# Designing a nanobody against a Nocardia immunity protein 35 domain

The target was an immunity protein 35 domain-containing protein from Nocardia, and the sequence used may represent just one domain of it.

Target sequence: MWSEAADLELLMDRLAAAGVAMLLRVDVERFDAGRPHWTVLLSGPALYPDNTIRVDAHGLGTGITRGLQRLREHDGDWEWLDDWV

The binder was a nanobody (VHH) of 124 residues.

Starting design: QVQLVESGGGLVQAGGSLRLSCAASRRSLSKYDVAWFRQAPGKEREFVAKISAFSGVTTYGDSVKGRFTISRDKGKNTVYLQMDSLKPEDTAVYYCAAIRFLERLSPTDNYAYWGQGTQVTVSS

Co-folded model of the target and the binder:
């Protein structure tokens, strides 16, 4: 029943182990305005010293995909993201 | 693009068993949620079973719980549907479908790739 949640949990745990926090948020004002209301925020030690990655999208899957694509371009061992994107 | 081919359909008596195969080519199924659907004449397509890409969690339609089992063989790049205790009501064309996990989180249609189907007929 909750297979999508289980896979999302695995992804978020794997990101955390690599030093990346993922926050998923719906913005009520953007939702009401018909704008990209999903925010995917990537942060944490692996992105230090400077780089929070923020994606606003109309859909959660799109937001996560774009966030991971940008993470993939950062320095570090991110080749494993290819399995998810 | 992944290509899917179903096999293993046929005629079987009620109470019997059948195993369907969904073989993939061009791409590994390891990144894909894979599901079976079925469609009987005059009815809408019905969800049968699903296996998730990464966690391997299985989900079943209410009409098949306890009788059908979905499984994955990564080495053969194939997903199976074991169908036991078959009933005439299980008669349908069975379709295999696949989608990447993150595409399923989009508000778009659920499954991106479909096989052409295999007929299962259960006689009383």
């Amino acid at each position: 029943m909750w297979s999508e949640a289980a896979d999302l949990e695995l992804l978020m745990d794997r990101l955390a182990a690599a030093g990346v926090a993922m926050l998923l948020r719906v913005d009520v004002e953007r939702f009401d305005a018909g704008r990209p209301h999903w925010t995917v925020l990537l942060s944490g030690p692996a992105l230090y010293p400077d780089n929070t990655i923020r994606v606003d999208a109309h859909g959660l899957g799109t937001g996560i995909t774009r966030g991971l694509q940008r993470l993939r371009e950062h320095d570090g061992d991110w080749e494993w993201l290819d399995d998810w994107v | 693009q992944v290509q899917l081919v179903e096999s293993g359909g046929g005629l079987v008596q009620a109470g019997g068993s059948l195993r369907l195969s969904c073989a993939a080519s061009r791409r590994s199924l390891s990144k894909y949620d894979v599901a079976w659907f079925r469609q009987a004449p005059g009815k809408e397509r019905e969800f049968v079973a699903k296996i998730s890409a990464f966690s391997g969690v299985t989900t079943y339609g209410d009409s098949v719980k306890g009788r059908f089992t979905i499984s994955r063989d990564k080495g053969k790049n194939t997903v199976y549907l074991q169908m036991d205790s078959l009933k005439p009501e299980d008669t349908a064309v069975y379709y295999c479908a696949a989608i990447r996990f993150l595409e399923r989180l989009s508000p778009t249609d659920n499954y991106a790739y479909w096989g052409q189907g295999t007929q299962v007929t259960v006689s009383s």

Residues are numbered sequentially along each chain, not by an antibody numbering scheme. All structures and binding changes described here were predicted by computation, and none was observed in an experiment.

The site was largely helical and drew on three stretches of the target: the N-terminal helix bearing E4 and D7, a helix around T62 and T65, and the C-terminal residues D82 to V85. All three of the nanobody's CDR loops reached it. Each round mutated the running best, which at first was the starting design.

## CDR2 and CDR3 across the helical face

Round 1 combined K50->R in CDR2 with L102->R in CDR3. Binding-wise, the variant was predicted to be impaired, and it was set aside. Binder K50 had made a salt bridge with target E4 and a hydrogen bond to target S3, while binder L102 lay against target I64 and T65. The variant could not be placed reliably on the target. A charged side chain beside I64 may have been unwelcome, but the two arginines were not tested separately.

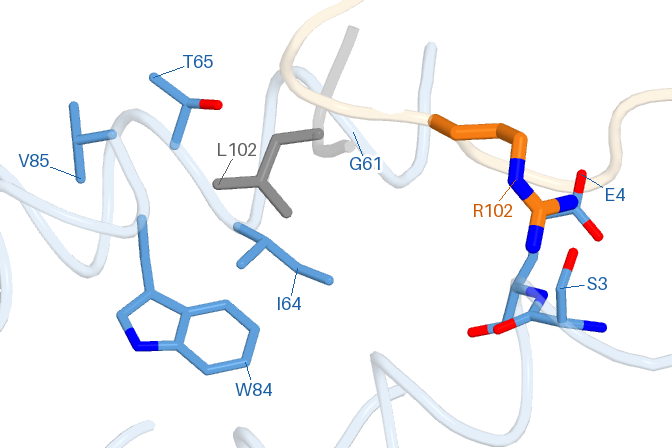
L102->R overlaid on the earlier pose near target I64, T65 and V85, with the old side chain in gray, the new one in orange and target residues in blue. Here and below, any dashes link polar atoms that lie close in one sampled model; the text goes by what most predictions agree on, which may be fewer bonds.

Round 2 paired K50->E with F54->L, both in CDR2. Predicted binding after these mutations was greatly reduced, and both were dropped. No dependable model of the complex emerged. Glutamate at position 50 would replace the attraction to target E4 with repulsion, and leucine would remove the ring that had rested on target D7 and W84. Either could have contributed.

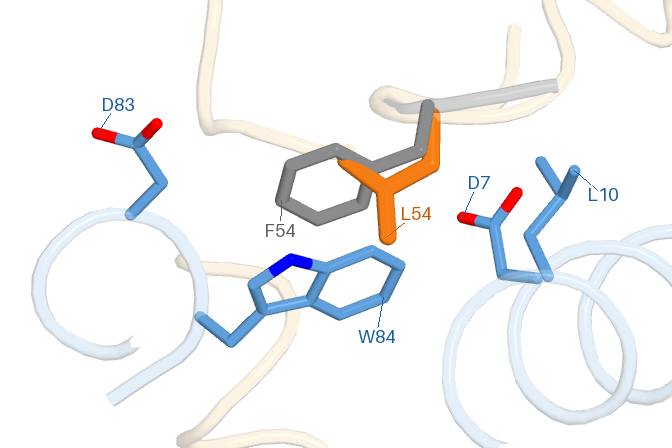
F54->L overlaid on the earlier pose, with target D7, L10, D83 and W84.

Round 3 introduced L105->F and S106->H in CDR3. With these in place, the target was predicted to be engaged less well than by the running best, so the starting design stood. Binder L105 had touched target E4, and binder S106 had hydrogen-bonded to target T62. Two adjacent rings may have crowded this surface, although the variant's position was too uncertain to show it.

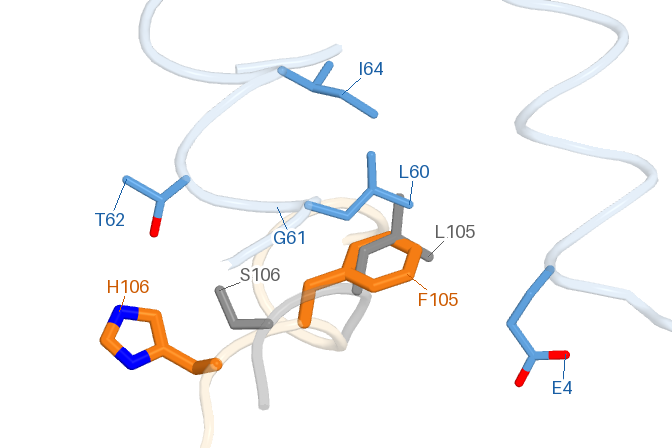
L105->F and S106->H beside target E4, L60, G61 and T62.

## The surface around target D7 and W84

Round 4 made S52->G and F54->H in CDR2. In terms of binding, the variant was predicted to be improved, and it became the running best. Position 52 only grazed target S3 and D7, before and after. Binder H54 kept phenylalanine's backbone hydrogen bond to target D7 and its contact with W84, but now packed against D83 instead of D7 and hydrogen-bonded to the D83 backbone. A ring that can donate a hydrogen bond plausibly suited this polar edge, though the glycine may have shared the credit.

Nearby, binder S30 gained a hydrogen bond to target D83, and binder K31 shifted from D83 onto W84 and V85. Hydrogen bonds from binder K50 to target S3 and from binder R100 to the target V85 backbone were lost.

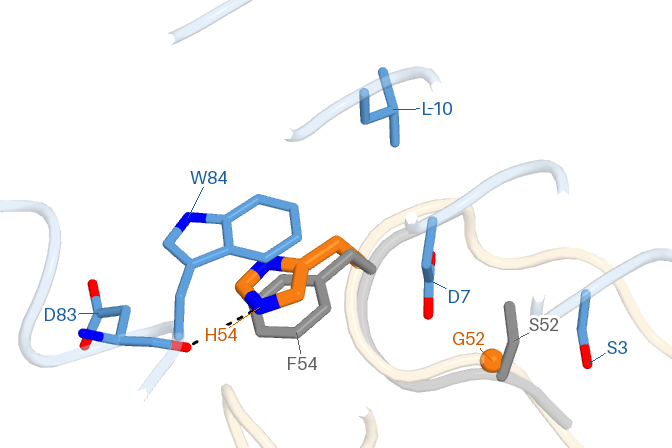
F54->H and S52->G among target S3, D7, D83 and W84.

Round 5 tested F101->L in CDR3. The model predicted weaker binding after this mutation, and it was not kept. Phenylalanine had lain against target E4, D7, L8 and W84, whereas leucine no longer reached L8. The new contacts of binder S30 and K31 also disappeared. The smaller side chain probably left this partly hydrophobic hollow underfilled.

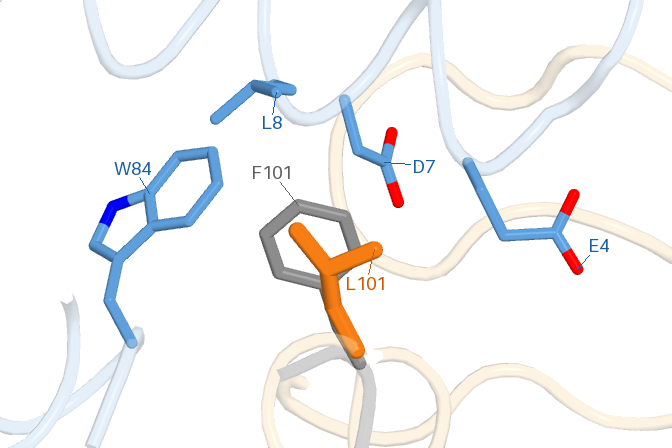
F101->L with target E4, D7, L8 and W84.

Round 6 tried F101->W. With tryptophan in place, the target was predicted to be engaged better than by the running best, and the mutation was carried forward. The indole gave up contact with target E4 but kept D7, L8 and W84, reached L11, and hydrogen-bonded to the W84 backbone. Binder L105 also settled against target E4 and L60. The order of leucine, phenylalanine and tryptophan suggested that the hollow rewarded a large ring, with the indole NH as an added benefit.

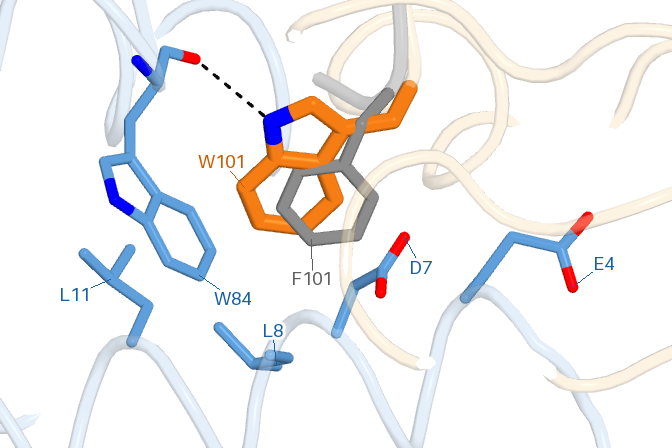
F101->W with target D7, L8, L11 and W84.

## The helix beginning at target L60

Round 7 made S106->D in CDR3. The variant's computed binding was improved, and it became the running best. By this stage the serine had no persistent contact with the target. Aspartate packed against target G59 and G61 and hydrogen-bonded to the backbone of L60, G61 and T62, as well as to the T62 side chain. The first turn of a helix exposes backbone NH groups that lack partners, and the carboxylate probably capped them. This would explain how an acidic residue could help against an acidic target.

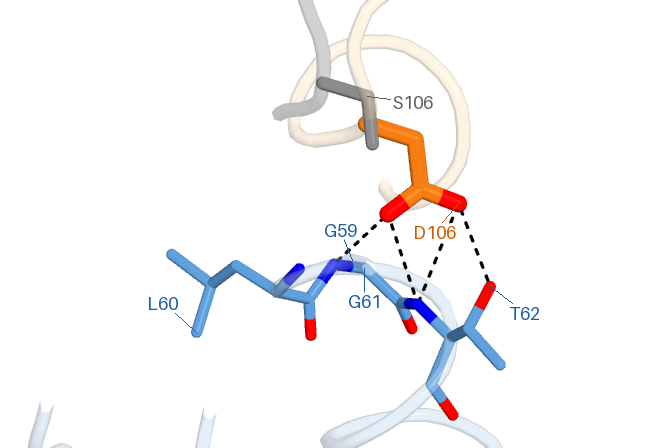
S106->D beside target G59, L60, G61 and T62.

## CDR1 and the neighbors of target E4

Round 8 tested R104->L in CDR3. Predicted binding after the mutation fell sharply, and the running best was unchanged. Arginine had packed against target E4 and formed a salt bridge with it, and the leucine variant gave no trustworthy bound structure. Binder D33 sat close to target E4 and D7, so the arginine may have been offsetting repulsion within this cluster of acids.

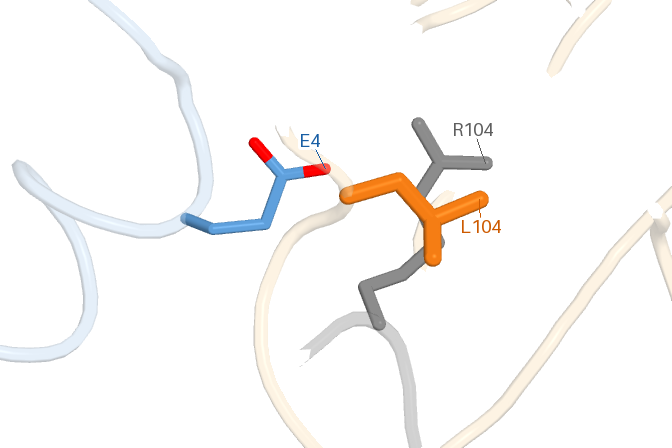
R104->L overlaid on the earlier pose, next to target E4.

Round 9 combined K31->R in CDR1 with L105->I in CDR3. With both in place, the target was predicted to be engaged far worse than by the running best, and neither was retained. Binder R31 preserved lysine's packing on target W84 and V85 and its hydrogen bond to the V85 backbone, and added one to the D82 backbone. Binder I105 kept target E4 and L60 and also touched G61. These contacts did not explain the loss.

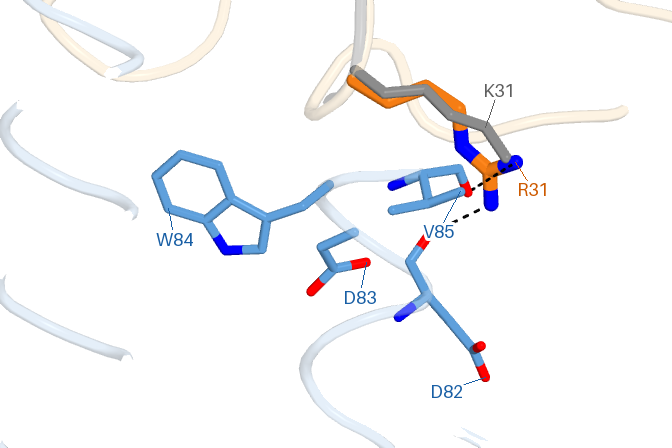
K31->R with target D82, D83, W84 and V85.

Round 10 paired D33->T in CDR1 with R104->L. Binding-wise, this variant was predicted to be improved, and both mutations were carried forward. Threonine removed the negative charge near target E4 and D7 and hydrogen-bonded to E4. Binder L104 packed against E4 without a salt bridge, and binder V57 gained contact with target W2.

This variant differed from that of round 8 only at position 33, so threonine accounted for the difference between them. Once the repulsion was gone, the arginine's charge was apparently no longer needed. Whether leucine was actually preferable to arginine alongside T33 was not tested.

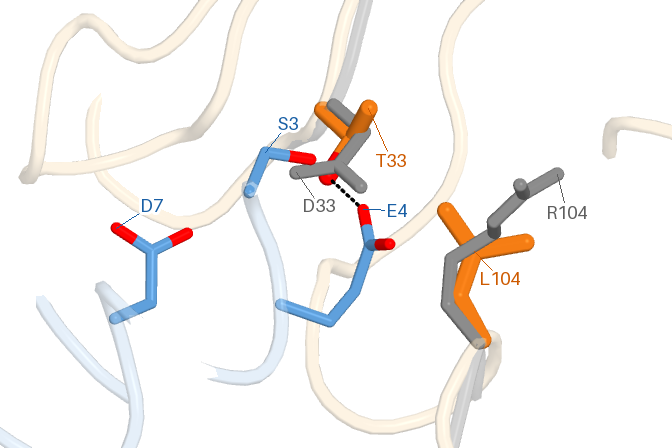
D33->T and R104->L around target S3, E4 and D7.

## The CDR3 contacts and the target's N-terminus

Round 11 made W101->F and D106->G in CDR3. Binding after these mutations was predicted to be much weaker, and they were discarded. Phenylalanine lost target L11 and the hydrogen bond to the W84 backbone, while glycine made no lasting contact with the target from G59 to T62. Binder T33 also lost its hydrogen bond to target E4. The result agreed with rounds 6 and 7, though it did not apportion the loss.

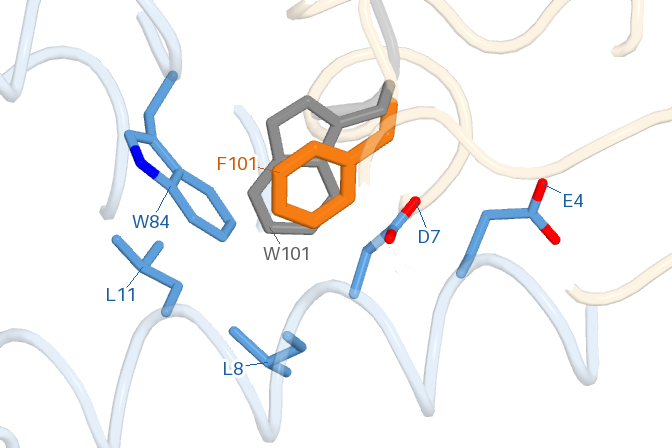
W101->F with target D7, L8, L11 and W84.

Round 12 tested V57->M in CDR2. With methionine in place, the target was predicted to be engaged about as well as by the running best, which kept its valine. The longer side chain added target M1 and A6 to the existing contacts with W2 and S3. Extra contact at an exposed chain end evidently counted for little.

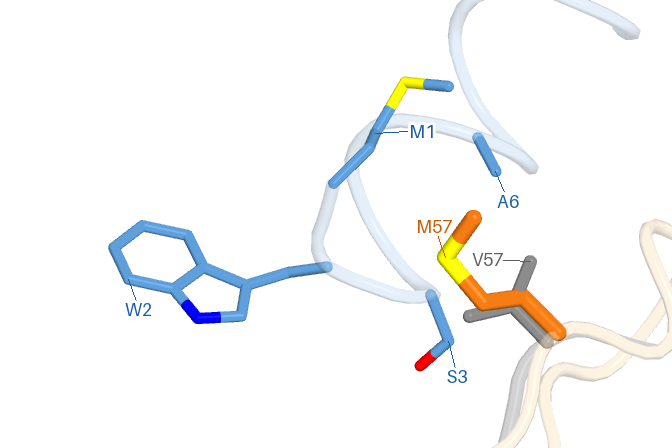
V57->M beside target M1, W2, S3 and A6.

## Around the acidic patch and the target's C-terminus

Round 13 combined T33->D with L105->F. In predicted binding the variant was severely impaired, and it was set aside. No reliable pose was found. Aspartate replaced the hydrogen-bonding partner of target E4 and recreated the D33 and L104 pairing of round 8. Phenylalanine replaced a leucine that had fitted against target E4, L60 and G61, echoing round 3. Both mutations were therefore suspect.

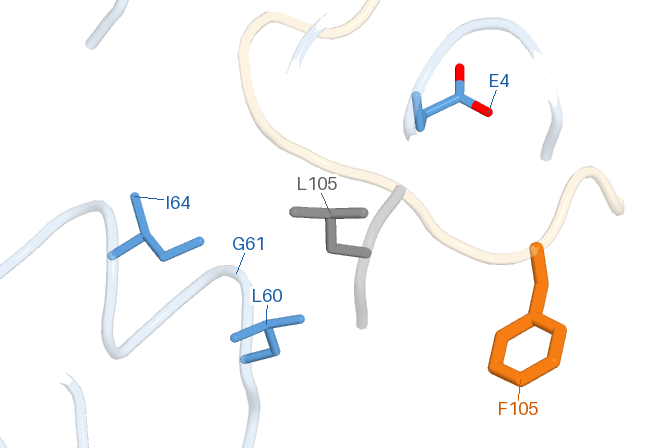
L105->F overlaid on the earlier pose, with target E4, L60, G61 and I64.

Round 14 introduced T33->M and L102->S. Computed binding after these mutations was greatly reduced, and neither was kept. Binder M33 packed against target S3 and E4 but lacked threonine's hydrogen bond. Binder S102 touched target G61 and hydrogen-bonded to T65, giving up leucine's packing on I64, T65 and V85. The new polar contact probably could not repay these losses, whose separate costs remained unknown.

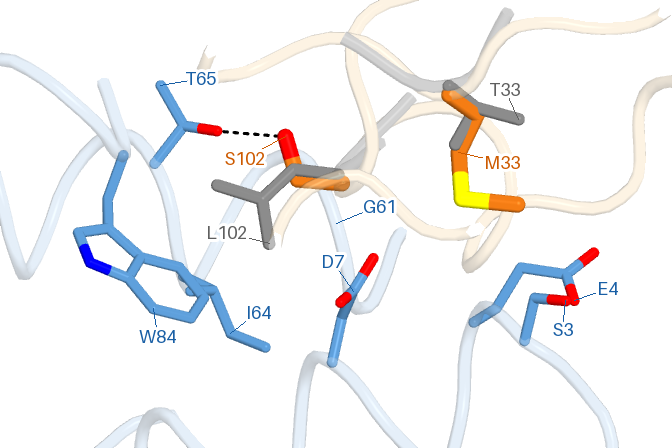
L102->S and T33->M with target S3, E4, G61, I64 and T65.

Round 15 tested A53->K in CDR2. With lysine in place, the target was predicted to be engaged far worse than by the running best, so alanine stayed. Binder A53 had hydrogen-bonded through its backbone to target D7. Lysine formed salt bridges with target E4 and D7, but the nanobody now sat in a different pose. The long side chain probably did not fit the original arrangement, and complementary charge did not compensate.

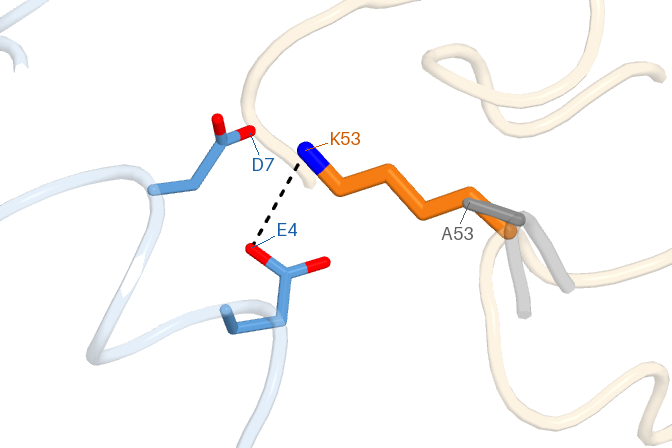
A53->K with target E4 and D7, the old binder overlaid on the new pose.

Round 16 made K31->Y in CDR1. Binding-wise, the variant was predicted to be strongly impaired, and it was not adopted. Tyrosine packed against target D83, W84 and V85 but lost lysine's hydrogen bond to the V85 backbone, and binder S30 lost its bond to target D83. Removing a positive charge near the target's acidic C-terminus may also have mattered, although round 9 showed that keeping the charge was no guarantee.

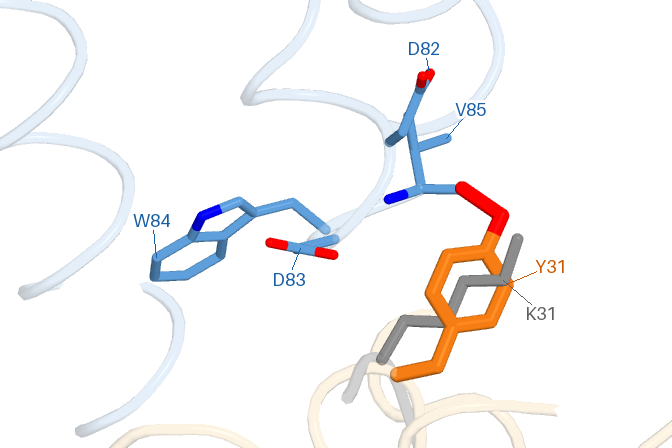
K31->Y with target D82, D83, W84 and V85.

## The resulting design

The best design overall came from round 10 and carried D33->T, S52->G, F54->H, F101->W, R104->L and S106->D. It was predicted to bind far better than the starting design, and its interface was modelled with confidence.

Final sequence: QVQLVESGGGLVQAGGSLRLSCAASRRSLSKYTVAWFRQAPGKEREFVAKIGAHSGVTTYGDSVKGRFTISRDKGKNTVYLQMDSLKPEDTAVYYCAAIRWLELLDPTDNYAYWGQGTQVTVSS

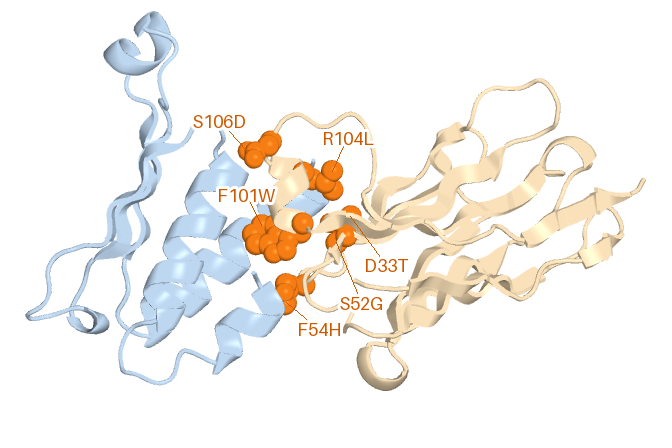
The whole final complex, with the target in pale blue, the binder in pale orange and the side chains that differ from the start as orange spheres.

## What this target wants from a binder

The predictions favored two well-supported anchors in CDR3. One was a large aromatic residue at binder position 101, best tryptophan, spanning target L8, L11 and W84. The other was aspartate at binder position 106, meeting the backbone of target L60 to T62. Leucines at binder positions 102 and 105 supplied packing between them, although their replacements were tested only alongside other mutations.

Around target E4 and D7, the predictions favored a small, neutral hydrogen-bonding residue such as threonine at binder position 33, together with a small residue at 53 and the retained K50 salt bridge. Toward the target's C-terminus they favored binder K31 and H54, the latter introduced together with G52. Binder position 57 accepted either valine or methionine.

The predictions argued against an acid at binder position 33 without a compensating positive charge, a smaller side chain at 101, lysine at 53 and tyrosine at 31. Less certainly, they disfavored an acid at 50, a polar residue at 102 and a ring at 105. Added contacts and salt bridges did not by themselves improve predicted binding; the favored side chains matched their local surroundings while preserving the pose.